Scientist: How does a small helical binder grip a surface where oily side chains lie among charged and polar ones, when covering a polar group costs it the water around it? The target is a toxin from Pseudomonadota.

Target sequence: MPGFRLTPDAQTDLIEIRRFTIRQWSKAQSQKYLSELQQTIRLLAETPSLGKSRPDVGPNVLSFPCSSHVIYYVVYEQQLVVFGVLHKRMVPFNHLTVREAF

Starting minibinder: SSLPAFASPAQRAAFRRHQRLFEMISRDYLREYGYGPGASASSGEALSPEEAEEWMRKLRAAMMRDFQRELPDPGLQRAFDRFMREFFRRLMQ

Colleague: It needs to bury the oily groups and find partners for the polar ones. Here the binder's first two helices face the target's helical L43, E46 and L50, its strand residues F64 and P65, and nearby loops. All structures are predicted, and every binding outcome is computed from them rather than measured.

Scientist: Each variant changes the parent, meaning the best binder so far. What does Y29F do in the first helix?

Colleague: It scores level with the parent, which stays. Phenylalanine still lies against target F64 and P65 but lacks the hydroxyl that hydrogen-bonds to the target's L50 backbone. That bond appears dispensable.

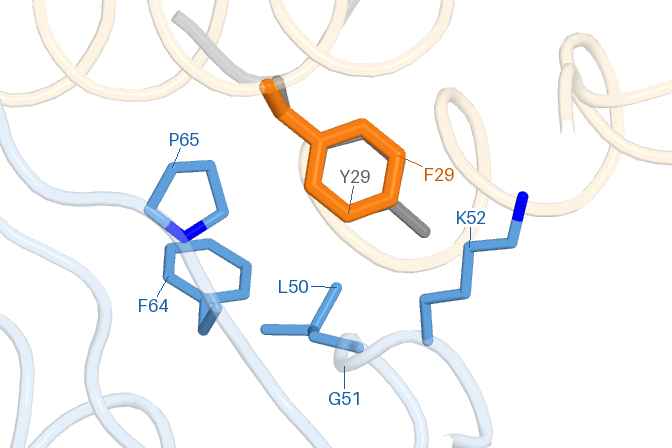
Y29F near target L50, F64 and P65, with the old side chain gray, the new one orange and target residues blue. Only one of the repeated predictions is pictured each time, with dashes for its possible hydrogen bonds; the text goes by what most predictions agree on, which may be fewer bonds.

Scientist: And A62N, in the second helix?

Colleague: Predicted affinity decreases sharply. The alanine just grazes target L43, T47 and L50, and with asparagine no reliable bound arrangement emerges. A larger, polar group may not fit this tight, largely oily spot.

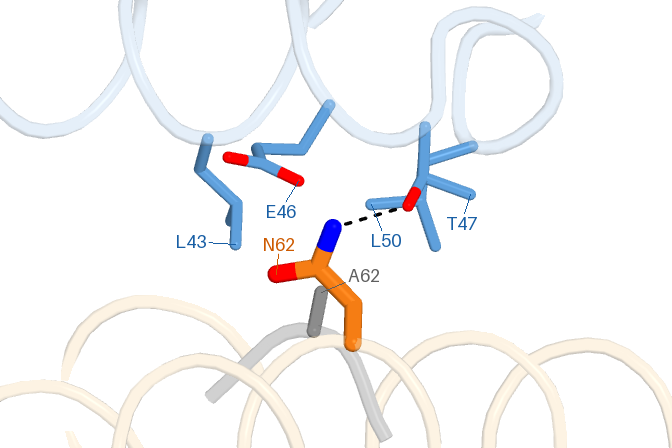
A62N beside target L43, E46, T47 and L50.

Scientist: What about L21A, in the first helix?

Colleague: Predicted affinity hardly moves, so the parent stands. Leucine rests on target Q39, which alanine scarcely reaches, while binder I25 picks up target L43. Either the leucine contributes little or its neighbors compensate.

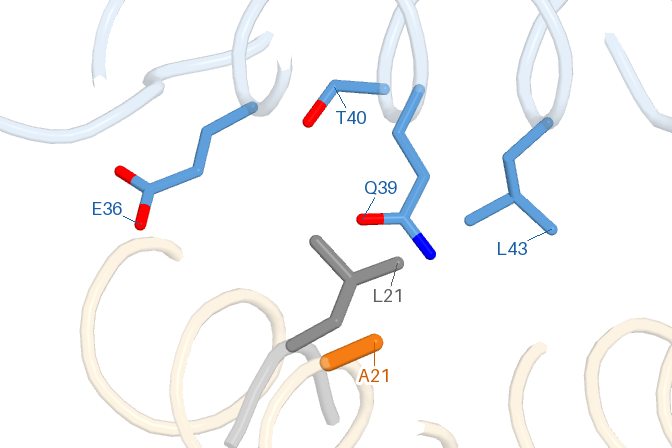
L21A with target E36, Q39, T40 and L43.

Scientist: Suppose L21F comes with L59F, in the second helix.

Colleague: That variant scores above the parent and replaces it. F21 extends the contact from target Q39 to T40, and F59 adds target L43 to the L50 that leucine covers. The broad rings plausibly fill more of the gap between the proteins, though their individual shares are unknown.

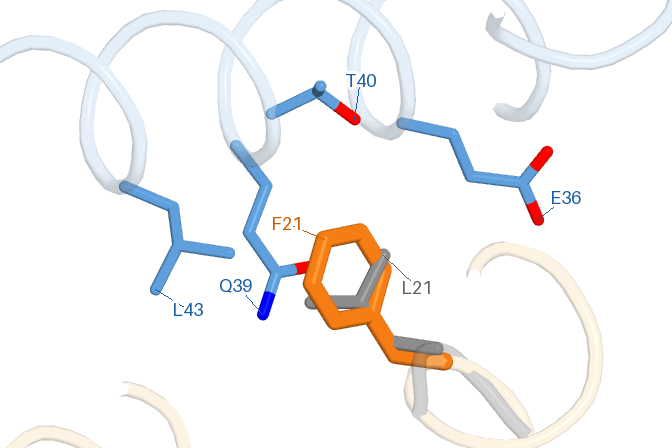
L21F with target E36, Q39, T40 and L43.

Scientist: On that new parent, how do D28P and Y33E fare in the first helix?

Colleague: Together they score below it. E33 stays against target K52 and adds a salt bridge, but P28 gives up the aspartate's hydrogen bond to the target's S67 backbone. Proline also tends to disrupt helices, which may outweigh the new charge pair.

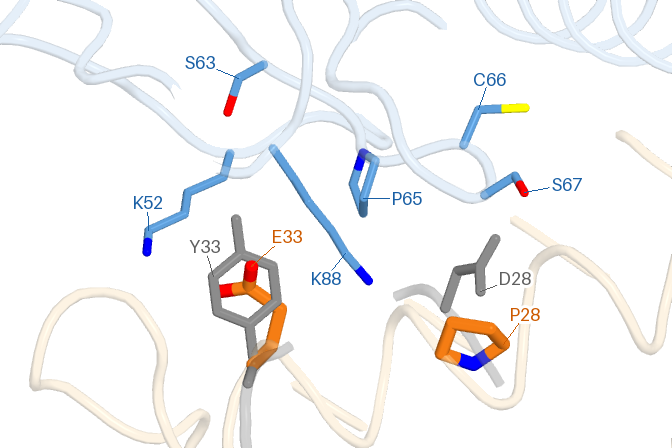
Y33E and D28P near target K52, P65, C66 and S67.

Scientist: What about D28N with W55R, in the second helix?

Colleague: Predicted affinity decreases steeply. N28 loses the bond to target S67. Tryptophan covers target L50 and F64 and hydrogen-bonds to the L50 backbone, whereas arginine finds no lasting partner, and binder F59 also leaves L50. Removing a large ring from an oily patch is a likely cost, but neither substitution is isolated.

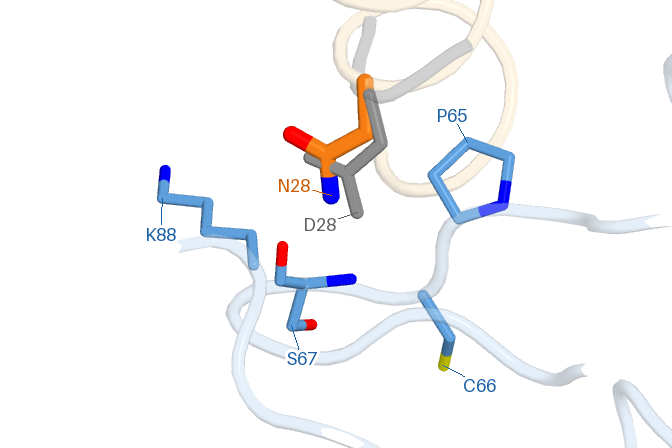
D28N near target P65, C66, S67 and K88.

Scientist: And M24E in the first helix, with K58N in the second?

Colleague: The pair scores below the parent. Methionine leans on target E36, so glutamate puts one negative charge beside another, and repulsion is a reasonable suspect. Position 58 only brushes the target's L50 region with either side chain here.

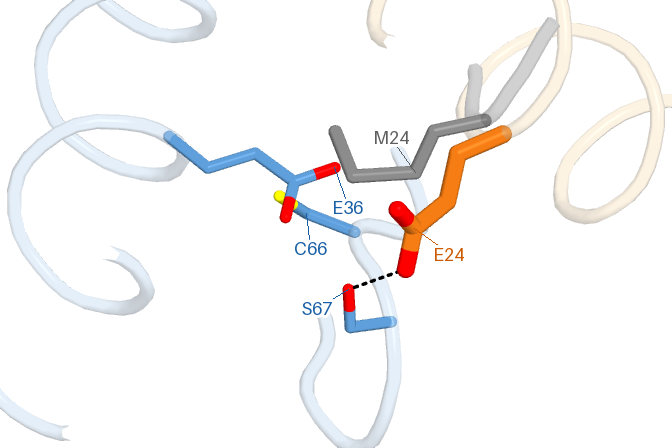
M24E with target E36, C66 and S67.

Scientist: What does the opposite charge do, with M24R?

Colleague: It ties with the parent, and methionine stays. Arginine keeps the contact with target E36, forms a salt bridge to it and hydrogen-bonds to target S67. Those bonds may only repay the cost of shedding water and immobilizing a flexible side chain.

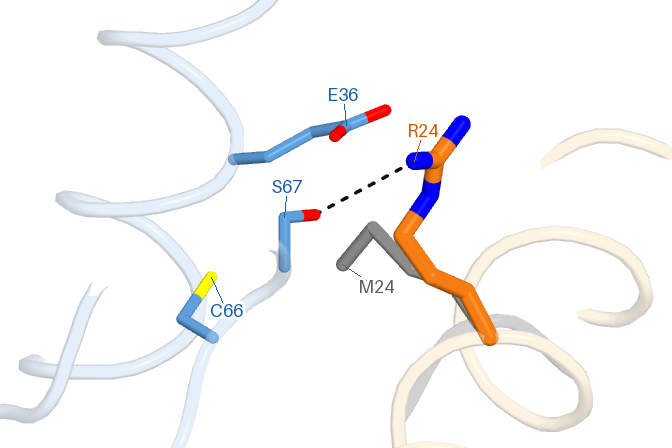
M24R with target E36, C66 and S67.

Scientist: How about D66L, in the second helix?

Colleague: Predicted affinity increases, making this the new parent. In the previous one, aspartate only skims target Q39. Leucine settles against target L43 and the side chains of R42 and E46, while binder R69 reaches target M1 and binder F59 leaves L50. The spot seems to suit a hydrocarbon, since even charged neighbors have nonpolar stems to lie against.

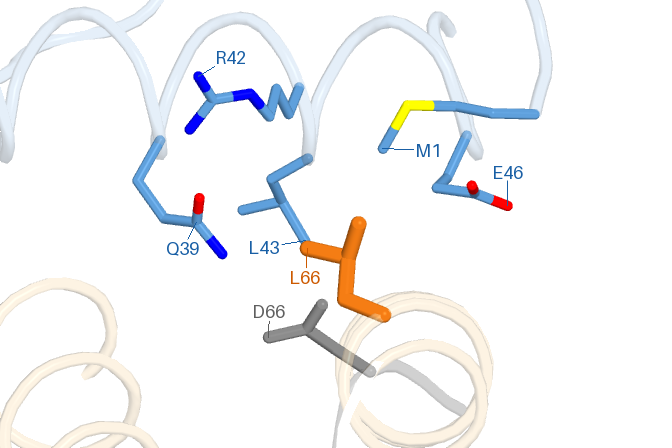
D66L among target M1, Q39, R42, L43 and E46.

Scientist: What happens with F6S, in the loop near the binder's N-terminus?

Colleague: Predicted affinity is essentially unchanged, and the parent stays. Neither side chain has a persistent contact with the target, which probably explains the indifference.

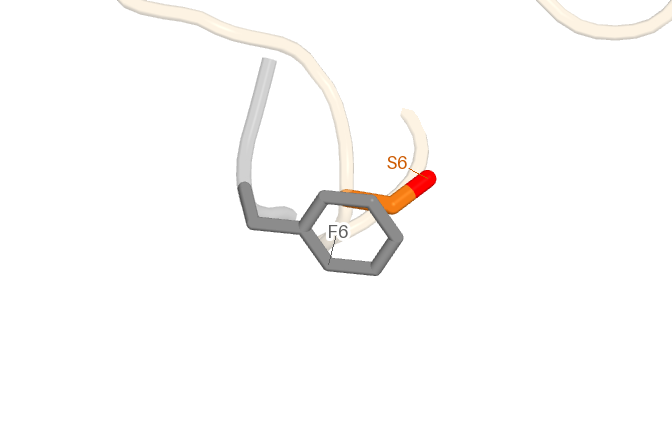
F6S, with no target residue close enough to be drawn.

Scientist: And K58Q with L66M?

Colleague: They score about even with the parent and are not kept. Glutamine preserves a hydrogen bond to target S49, though it loses the bond to that residue's backbone and the contact with target T47 that lysine makes in this parent. Methionine covers the same target residues as leucine, plus Q39, so it looks like a workable nonpolar substitute.

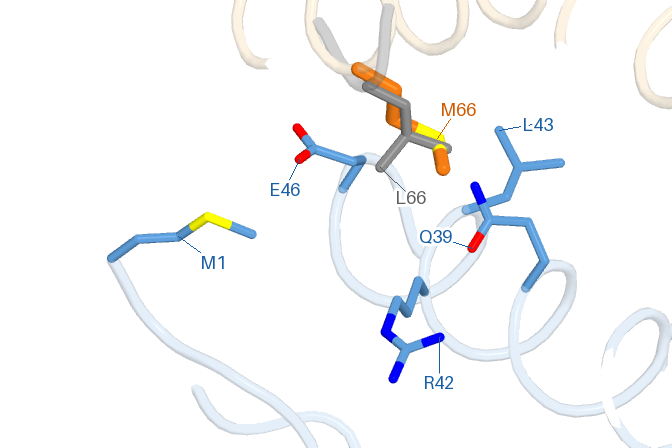
L66M among target M1, Q39, R42, L43 and E46.

Scientist: Take S2P near the N-terminus, I25V in the first helix, and M64L and L66I in the second.

Colleague: There is no real shift in predicted affinity, so the parent holds. Binder positions 2 and 64 stay clear of the target. V25 lets go of target T40 but keeps L43 and F64, and I66 lets go of target R42 but keeps L43 and E46. Retaining the central nonpolar contacts may be enough.

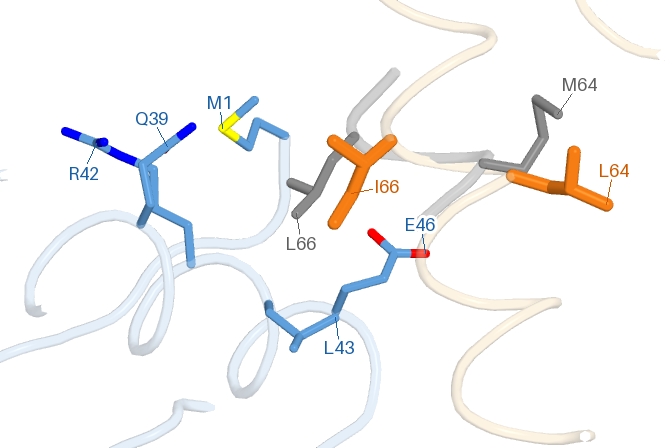
L66I and M64L, with target M1, Q39, R42, L43 and E46.

Scientist: What about F21L and Y29E in the first helix, with A62L and M63L in the second?

Colleague: This variant scores far below the parent. It yields no trustworthy complex, so there are no new contacts to read. Glutamate replaces a ring that covers target F64 and P65, leucine may crowd position 62, and both F21 and M63 normally touch target L43. Any of these changes could contribute.

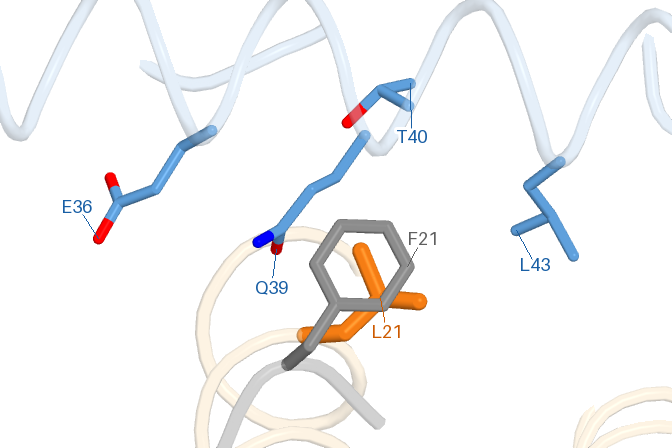
F21L with target E36, Q39, T40 and L43.

Scientist: And F21L with D28S, plus R65M and R69K in the second helix?

Colleague: Predicted affinity decreases markedly. S28 still bonds to the target's S67 backbone, and K69 still pairs with target E46, though it leaves M1. L21 retreats from target T40 and L43, and M65 merely rests on target E46, losing arginine's salt bridge there and its hydrogen bond to T47. The losses at 21 and 65 are the likelier causes.

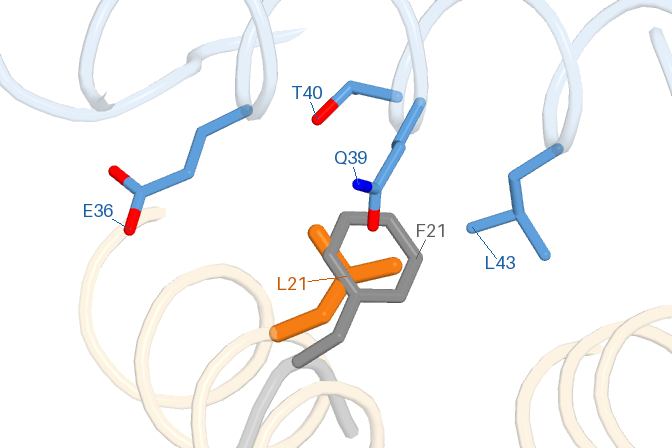
F21L, with target E36, Q39, T40 and L43 drawn nearby.

Scientist: What does F83Y do, in the third helix?

Colleague: It scores much the same as the parent, which remains. Neither ring engages the target, so the added hydroxyl has no evident role in binding.

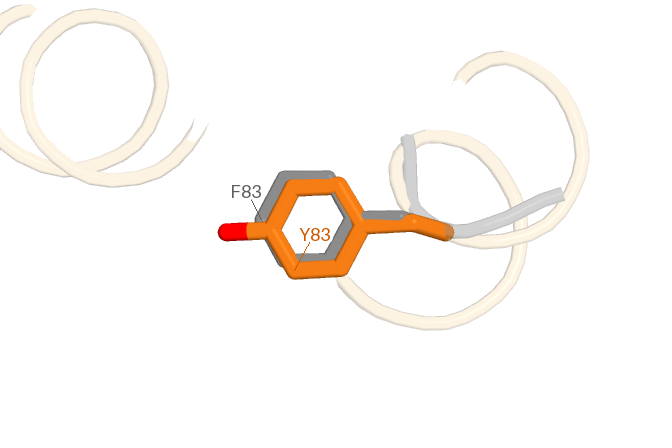
F83Y, with no target residue near enough to appear.

Scientist: How does R65Y fare alone?

Colleague: It scores well below the parent, a large drop. Tyrosine lies against target E46 but replaces neither the salt bridge to it nor the hydrogen bond to target T47. Binder R69 also loses its bridge to E46, binder L66 slips off that residue, and binder F21 leaves target L43. This suggests that R65 organizes a network around the acid, consistent with the earlier variant containing R65M.

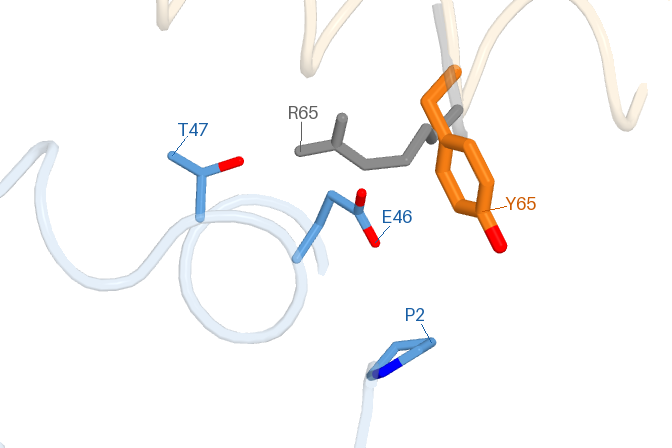
R65Y near target P2, E46 and T47.

Scientist: Consider F21M, Y33F, L66F and R69Q together.

Colleague: The result is a large decrease in predicted affinity. F33 still meets target K52, but M21 loses target T40, F66 loses target E46, and Q69 hardly reaches target M1 or E46, forfeiting a salt bridge. Binder R31 also comes near the similarly charged target K88. A looser hold on E46 is one plausible cause among several.

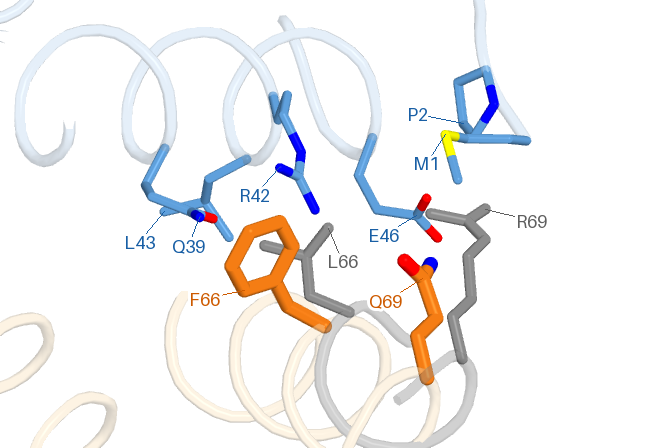
L66F and R69Q near target M1, P2, Q39, R42, L43 and E46.

Scientist: What about I25V and E32R in the first helix, S43E in the binder's following loop, and F88L in the third helix?

Colleague: Predicted affinity increases, and all four pass into the new parent. V25 again keeps target L43 and F64 while releasing T40. R32 lies against target P65, which glutamate does not steadily reach in the previous parent, and binder E43 and L88 make no lasting contact with the target. The contacts don't settle the cause, since E32 also touches P65 in several variants that bring no gain.

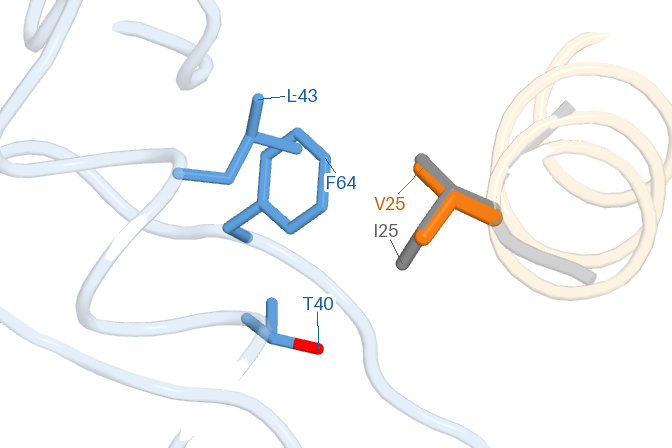
I25V with target T40, L43 and F64.

Scientist: And F21M by itself on that parent?

Colleague: It scores below the parent, so phenylalanine stays. Methionine retains target Q39 and L43 but misses T40. The ring's breadth apparently helps span all three, which would also fit leucine offering no advantage over alanine earlier.

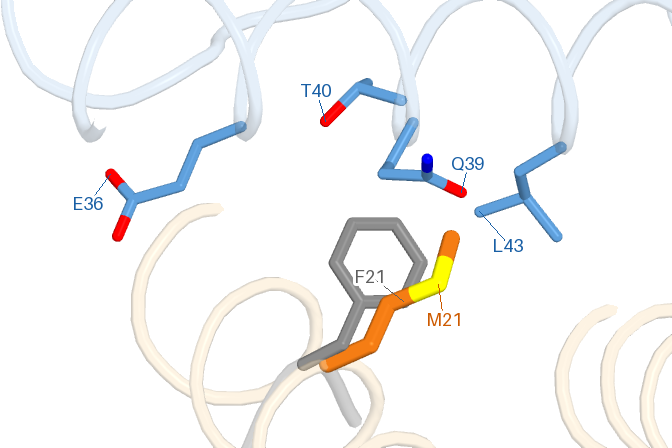
F21M with target E36, Q39, T40 and L43.

Scientist: Which design comes out best overall?

Colleague: The one carrying L21F, I25V, E32R, S43E, L59F, D66L and F88L. It scores far above the starting binder, with a confidently predicted interface.

Final sequence: SSLPAFASPAQRAAFRRHQRFFEMVSRDYLRRYGYGPGASASEGEALSPEEAEEWMRKFRAAMMRLFQRELPDPGLQRAFDRFMREFLRRLMQ

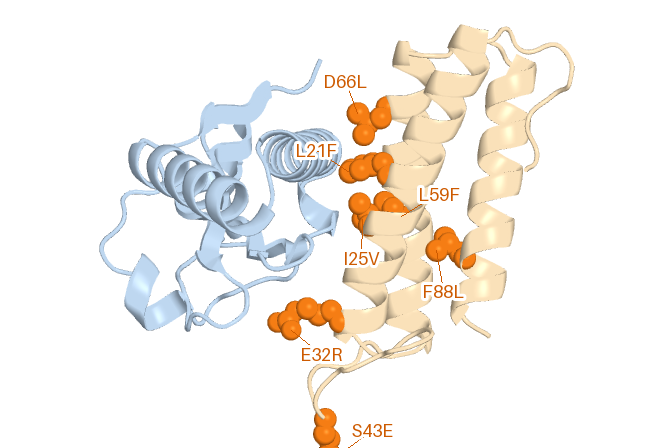
The whole final complex, with the target pale blue, the binder pale orange and side chains that differ from the start as orange spheres.

Scientist: So what does this target want from a binder?

Colleague: The predictions favor broad nonpolar cover around target L43, supplied by binder F21, V25, F59, M63 and L66. Position 21 does best with phenylalanine, reaching target Q39 and T40 as well. Position 66 prefers leucine to aspartate, with methionine and isoleucine tolerated in combination. Binder W55 and Y29 place rings over target L50, F64 and P65, and the Y29 hydroxyl seems optional.

Among polar contacts, the predictions favor positive charge facing target E46, most clearly arginine at binder 65, supported by R69. Binder D28 and K58 provide hydrogen bonds to target S67 and S49, although their separate worth is uncertain.

They argue against enlarging binder A62 or replacing R65 with an uncharged residue. More tentatively, because these come only in combinations, they disfavor an acid at binder 24 beside target E36, proline at 28, and charges in place of the rings at 29 and 55. An extra salt bridge alone is no guarantee of higher predicted affinity.